Q: An exposed leucine sits in a loop of UPF0223 protein EF_2462 from Enterococcus faecalis, with nanobody side chains gathered around it.

The target sequence is: MKDYQYPLDLDWTTEEMVIVTNMWTAVEQANETGLPVDKFLTTYQQFKTVVKSIGEEKRLGREFENASGYSLYRTLQQAKKQGSGKLKLGDD

The starting nanobody is: QLQLVESGGGLVQAGGSMRLSCAASRNVYRYIVGWHRQAPGKQRELVAKIYGSSTYYADSVKGRFTISRDNTKNTVYLQMNSLKVEDTAVYYCAALDIGDISSYWGQGTQVTVSS

The two are predicted to dock like this:
Amino acid sequence: MKDYQYPLDLDWTTEEMVIVTNMWTAVEQANETGLPVDKFLTTYQQFKTVVKSIGEEKRLGREFENASGYSLYRTLQQAKKQGSGKLKLGDD
Amino acid sequence: QLQLVESGGGLVQAGGSMRLSCAASRNVYRYIVGWHRQAPGKQRELVAKIYGSSTYYADSVKGRFTISRDNTKNTVYLQMNSLKVEDTAVYYCAALDIGDISSYWGQGTQVTVSS
């Protein structure tokens, strides 16, 4: 069980919180066990339906990185660069 | 299995104050913990919730109720001030594990506000 909190906004609906939580879970998976690039990118697109602004995304990503050590930004850039296959940071 | 036990309910006059406690069987820091209430014949409604340092309040209680958490006691509180007759309900503590969408509920504590 992780010992940090996921960044969430309590003004979101439960459905929106689940969508955002899926993003944090995908970033964890990418940095730990790996997951398909297409799954990560699909998760990111859904995340952007809730976290629409770049400013908000950067703020939440920084909060998550401060807590977990994992960067949404760097993980997303690797996923876009790779395009397909298994996304797992540290394996390049 | 997370267990939640509410306490602190009872009878209070309108304008009065009351504090509810929700004792958890383990640390709930990573749960979204909330208070809900259900008046007779009404649907259960969210009153307040807490997650980390963030809080949320329904409009009907904003400014009158305060939710807080003591992690050393695994307890979440609802401080209710300026109570109104319409606050009369059974109050339930609930915790949501957003990671697997699991909900845990207490059995409730009655709050009765008399005029």
């Amino acid at each position: 069980m992780k010992d940090y909190q996921y960044p969430l906004d309590l003004d979101w609906t439960t459905e929106e919180m689940v969508i955002v939580t899926n993003m944090w879970t995908a970033v964890e998976q990418a940095n730990e066990t790996g997951l398909p690039v297409d799954k990560f990118l699909t998760t990111y697109q859904q995340f952007k339906t809730v976290v629409k602004s770049i400013g908000e995304e950067k703020r939440l990503g920084r909060e998550f990185e401060n807590a977990s050590g994992y960067s949404l930004y760097r993980t997303l850039q690797q996923a876009k660069k790779q395009g397909s296959g298994k996304l797992k940071l540290g394996d390049d | 299995q997370l267990q939640l036990v509410e306490s602190g309910g009872g009878l209070v006059q309108a304008g009065g104050s009351m504090r509810l406690s929700c004792a958890a069987s383990r640390n709930v820091y990573r749960y979204i913990v909330g208070w809900h209430r259900q008046a007779p014949g009404k649907q259960r409604e969210l009153v307040a919730k807490i997650y980390g340092s963030s809080t949320y309040y329904a409009d009907s209680v904003k400014g009158r109720f305060t939710i807080s958490r003591d992690n050393t006691k695994n307890t979440v509180y609802l401080q209710m001030n300026s109570l109104k007759v319409e606050d009369t309900a059974v109050y339930y503590c609930a915790a949501l594990d957003i990671g697997d969408i699991s909900s845990y509920w207490g059995q409730g504590t009655q709050v009765t506000v008399s005029s």

How should I read the mutants?

A: All structures and binding effects here are computed, with no binder made or tested. Numbering is sequential along each chain, not by an antibody scheme. Residues mentioned up to 25 are the target's; higher numbers, including every swap, are the binder's.

Q: What does Y29T+R30M+I50K+Y51V do?

A: Y29 hydrogen-bonds to target Q5 and R30 to the K2 backbone, while I50 grazes L10, the loop leucine. Y51 rests against Q5, L8 and L10 and bonds to the Y6 backbone. The mutant ranks lower than the start. It cannot be placed reliably, perhaps because several hydrogen-bonding side chains go at once.

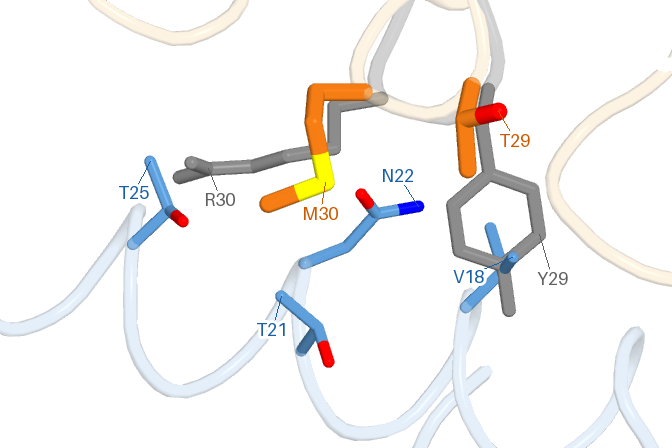
R30M and Y29T, with the old binder overlaid on the new pose, old side chains gray, new ones orange, and target V18, T21, N22 and T25 blue. Throughout, dashed lines are the polar contacts of just the one model drawn; a bond that most other predictions lack is treated as absent in the text.

Q: And Y29G+R30Y+S53G+S103E?

A: This replaces the same CDR1 pair and two serines without lasting contacts. Predicted affinity is about unchanged. G29 keeps the backbone bond to Q5, while Y30 bonds to D3 and lies along D3, Y4 and Q5, possibly offsetting the lost Y29 ring.

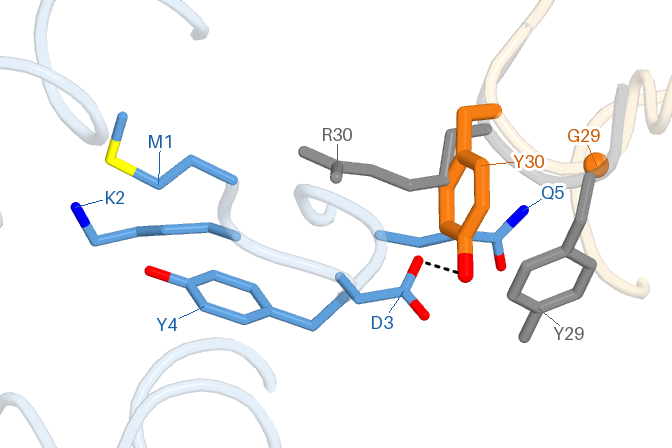
R30Y and Y29G beside target M1 through Q5.

Q: What about I101K alone?

A: I101, in CDR3, touches V18 on the target's helix. The mutant ranks level with the start, which stays. Lysine keeps V18 and bonds to N22, but binder I98 trades M17 and V18 for Y6, so the effects may cancel.

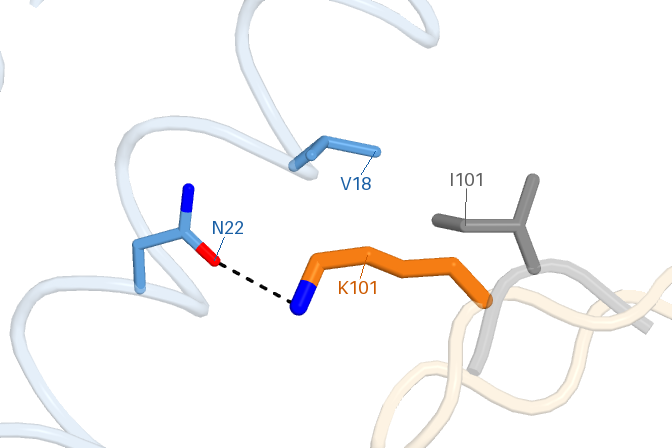
I101K with target V18 and N22.

Q: How does R30L+I32V+I101K+S103E fare?

A: R30 bonds to K2, I32 meets L10 and M17, I101 meets V18, and S103 has no regular partner. The predicted gain is large, making this the best design so far. L30 contacts M1 and Q5, V32 keeps its partners, and E103 brushes T14. K101 stretches over V18, T21 and N22 to bond with T25, plausibly using both its greasy stem and polar tip. Binder K49 also gains a bond to the W12 backbone. No single swap can take the credit.

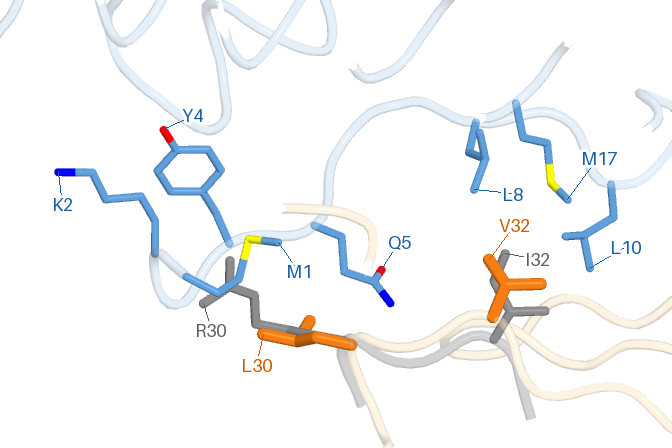
R30L and I32V with target residues including M1, Q5, L10 and M17.

Q: From there, V28I+Y29A+S53D+I98L?

A: V28 and S53 lack stable contacts, Y29 leans on Q5, and I98 sits against Y6, L8 and T21. Predicted affinity increases greatly, and all four swaps carry forward. L98 keeps the same partners and A29 leaves Q5, while L30 picks up D3 and binder Y31 picks up M1. CDR1 may settle better against the target's N-terminus, though the swaps cannot be separated.

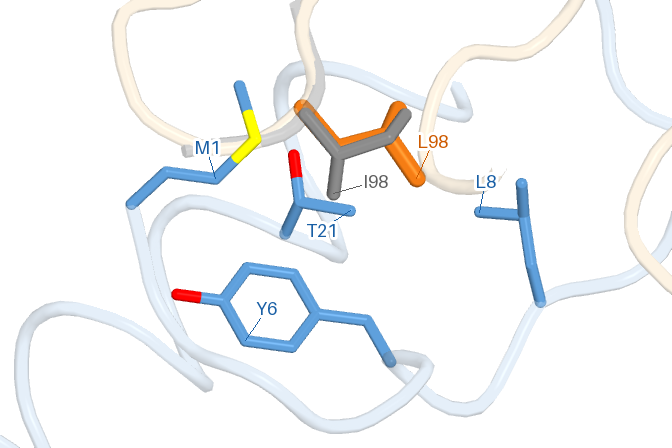
I98L among target M1, Y6, L8 and T21.

Q: What happens with Y31I+K49Y+S54A+T55Y?

A: Y31 touches M1, K49 bonds to the L10 and W12 backbones, S54 contacts L10, and T55 skims it. The mutant ranks far lower and has no dependable pose. Losing the lysine's bonds is one plausible cause.

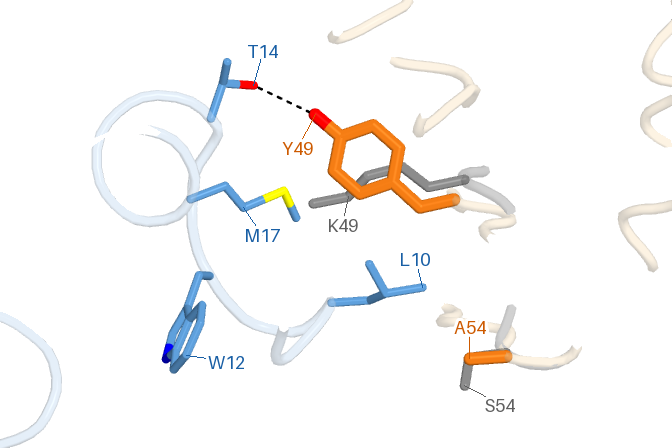
K49Y and S54A near target L10, W12, T14 and M17.

Q: And D100P?

A: D100, in CDR3, has no consistent target partner. The swap is expected to help slightly and joins the best design so far. Proline adds no contact and L30 loses M1, so contacts do not explain it. Proline might stiffen the loop.

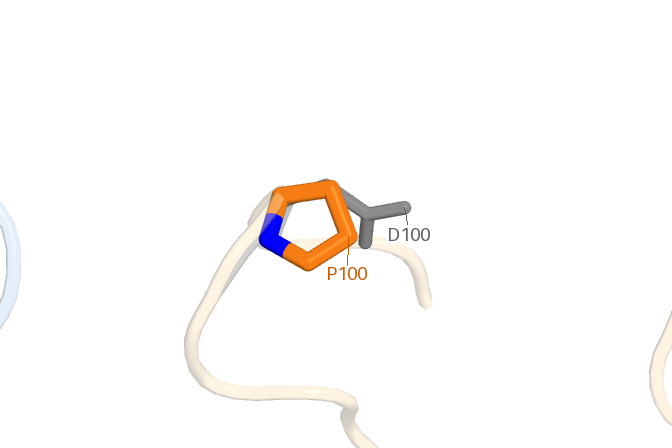
D100P, with no target residue close enough to draw.

Q: What does K49I do?

A: K49, in CDR2, lies against L10 while bonding to the L10 and W12 backbones. The predicted loss is large. Isoleucine still touches L10, but its side chain cannot donate hydrogen bonds, and other binder residues lose contacts with D11, M17 and V18. The lysine's amine probably anchors this region.

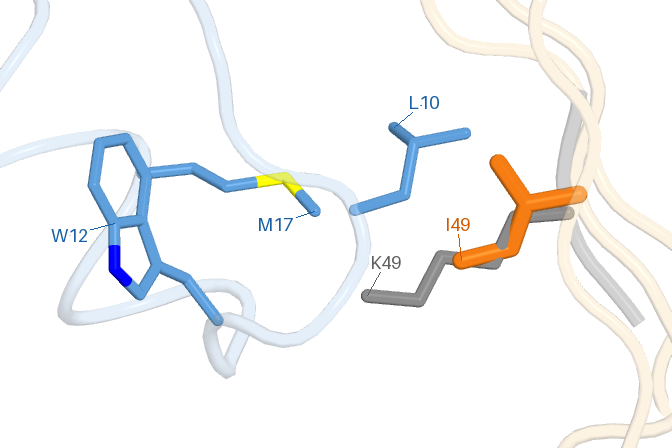
K49I with target L10, W12 and M17.

Q: How about Y51M?

A: Y51 covers Q5, L8 and L10 and bonds to the Y6 backbone. Methionine is predicted to impair binding severely, leaving the pose uncertain. A flexible hydrophobic chain apparently cannot replace a flat ring tipped with a hydroxyl.

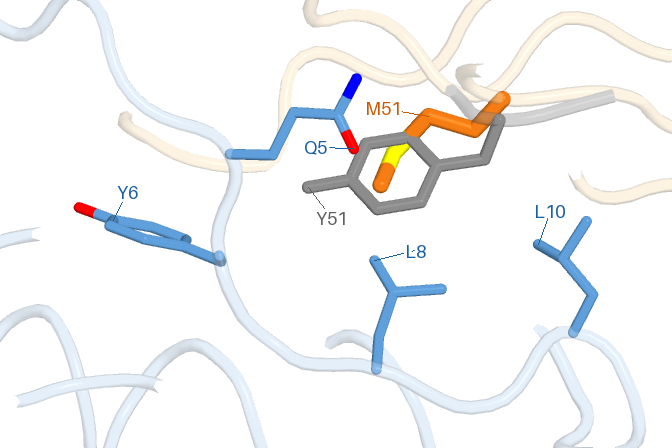
Y51M with target Q5, Y6, L8 and L10.

Q: And V32F+K49I+G99N+K101T?

A: V32 meets M17, K49 holds the target loop's backbone, G99 grazes T25, and K101 spans the helix. This ranks far lower, with no trustworthy placement. K49I is costly enough alone that little can be inferred about the others.

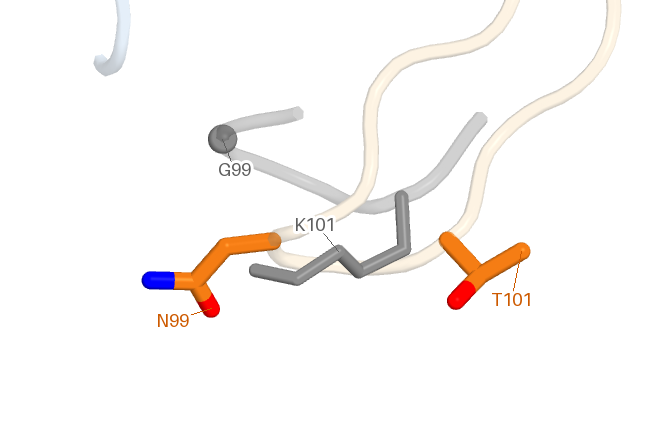
K101T and G99N, with the old binder overlaid on the new pose and no target residue near enough to draw.

Q: What of L30R+Y31L+K101I+E103I?

A: L30 now lines D3, Y4 and Q5, Y31 touches M1, K101 bonds to T25, and E103 brushes T14. Predicted affinity decreases sharply. R30 bonds to the K2 backbone and I103 contacts T14, but L31 leaves M1, and I101 keeps only V18 and T21. Losing the polar reach to N22 and T25 may contribute.

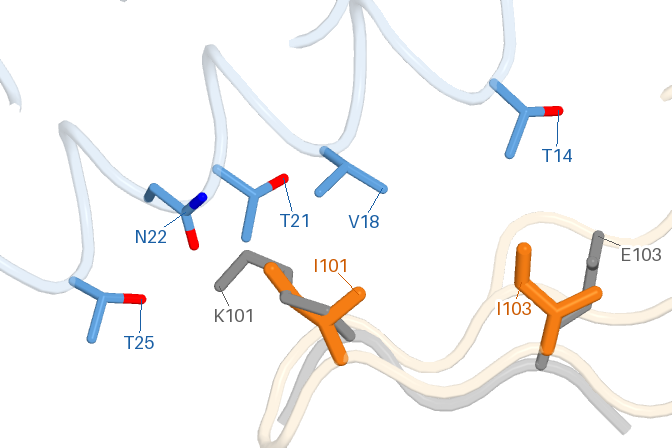
K101I and E103I along target T14, V18, T21, N22 and T25.

Q: Where does L30R+Y31D+S54E+P100A land?

A: L30 and Y31 cover the target's N-terminal stretch, S54 touches L10, and P100 has no partner. It roughly ties with the best design so far and is not kept. R30 bonds to the K2 and D3 backbones, D31 and E54 make only glancing contact, and A100 stays free. Those bonds, with new contacts from binder L96 to T14 and M17, may balance the losses.

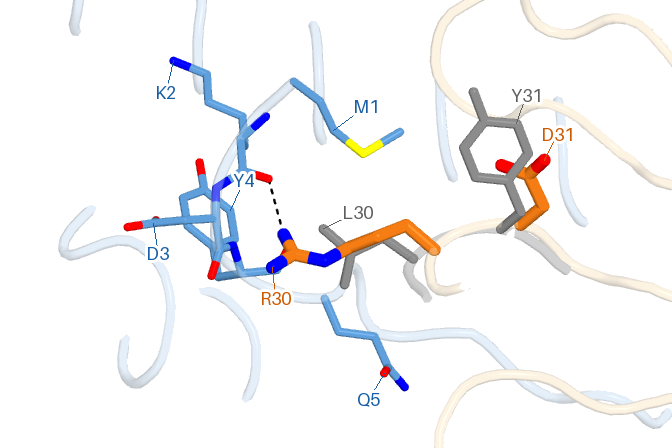
L30R and Y31D beside target M1 through Q5.

Q: And L30R+Y31M+K101R+E103V?

A: The old residues meet the N-terminal stretch through CDR1 and the helix through CDR3. The combination is expected to hurt. R101 bonds to N22 and T25 but leaves T21, M31 loses M1, and binder L98 loses Y6 and T21. Extra hydrogen bonds seem not to repay the lost packing here.

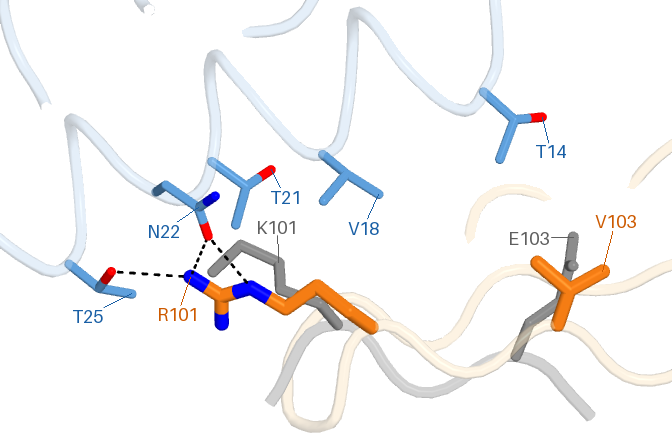
K101R and E103V along target T14, V18, T21, N22 and T25.

Q: What does L30R do by itself?

A: Leucine lies along D3, Y4 and Q5. Arginine ranks lower. It bonds to the K2 and Y4 backbones but gives up leucine's packing, and L98 loses Y6. Close fit may matter more here than added bonds, which suggests that accompanying swaps compensate in the earlier tie.

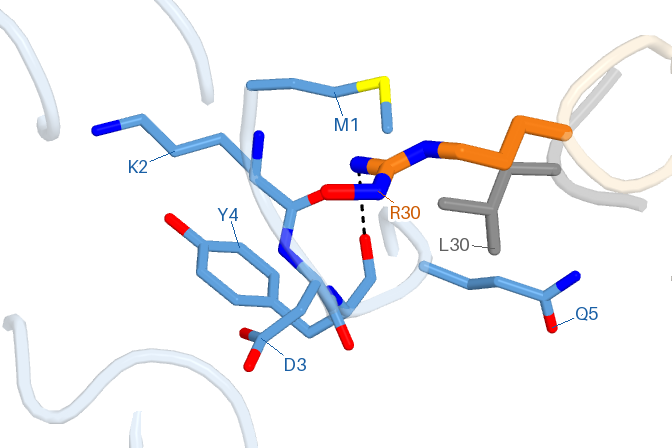
L30R beside target M1 through Q5.

Q: How about L30R+S54D+K101R+E103T?

A: Besides L30's contacts, this involves S54 on L10, K101 along the helix and E103 just reaching T14. It brings a large predicted loss. R30 meets only M1 and R101 only V18, D54 scarcely reaches L10, and T103 has no partner. Loosening several patches together is the likely reason.

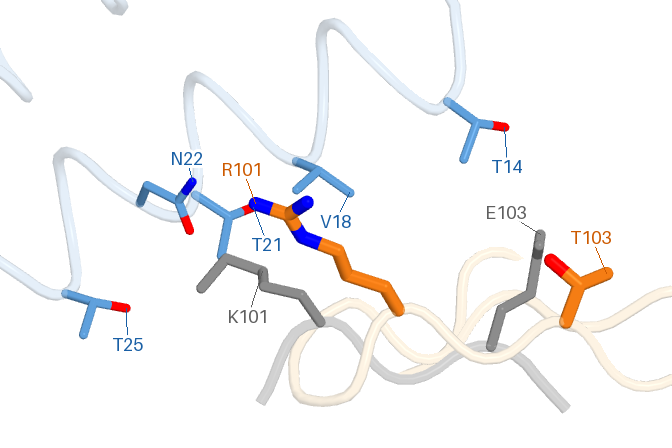
K101R and E103T with target T14, V18, T21, N22 and T25.

Q: And L30Q?

A: Again the contacts at stake are D3, Y4 and Q5. Glutamine is predicted to impair binding. It shifts to M1 and bonds to the K2 backbone, suggesting, as with arginine, that this bond is a poor trade for leucine's fit.

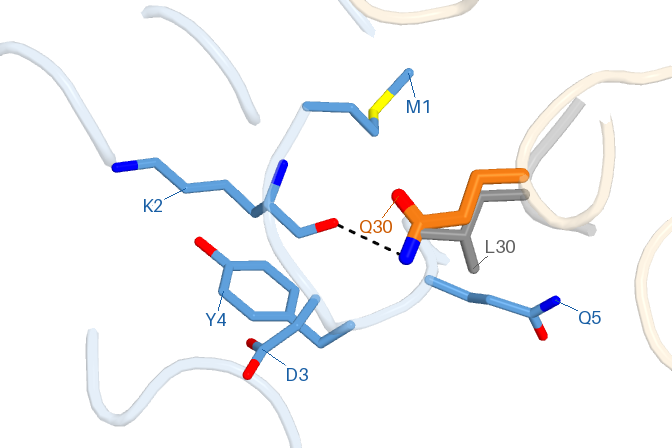
L30Q beside target M1 through Q5.

Q: Which design is best overall?

A: The one carrying V28I+Y29A+R30L+I32V+S53D+I98L+D100P+I101K+S103E ranks far higher than the start and has a confidently predicted interface.

Its sequence is: QLQLVESGGGLVQAGGSMRLSCAASRNIALYVVGWHRQAPGKQRELVAKIYGDSTYYADSVKGRFTISRDNTKNTVYLQMNSLKVEDTAVYYCAALDLGPKSEYWGQGTQVTVSS

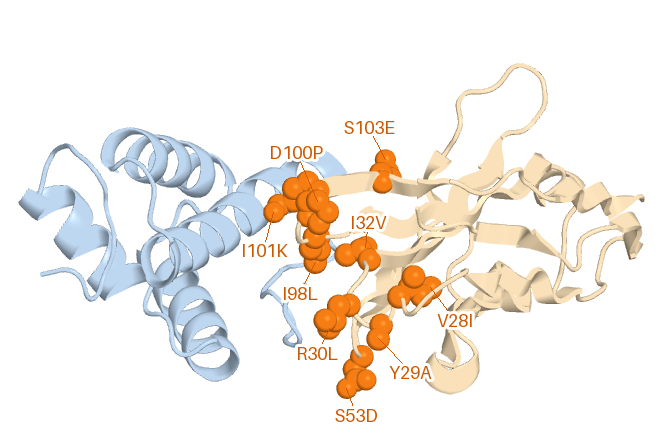
The whole final complex, with the target pale blue, the binder pale orange and side chains that differ from the start as orange spheres.

Q: What does this target want from a binder?

A: The predictions favor side chains that cover the loop around target L10 while hydrogen-bonding to its backbone. Single swaps make the clearest case for binder K49 and Y51, with S54 and Y56 adding contact around them. They also favor leucine at binder position 30, against target D3, Y4 and Q5.

Toward the helix, the favored design places aliphatic V32 on M17, L96 on V18 and L98 among Y6, L8 and T21, with K101 reaching T25. Support here is less direct, coming from contacts and combined swaps, and I101K alone is neutral.

The predictions argue against trading K49 or Y51 for purely hydrophobic side chains, and against putting arginine or glutamine alone at position 30, where a new hydrogen bond comes at the cost of packing.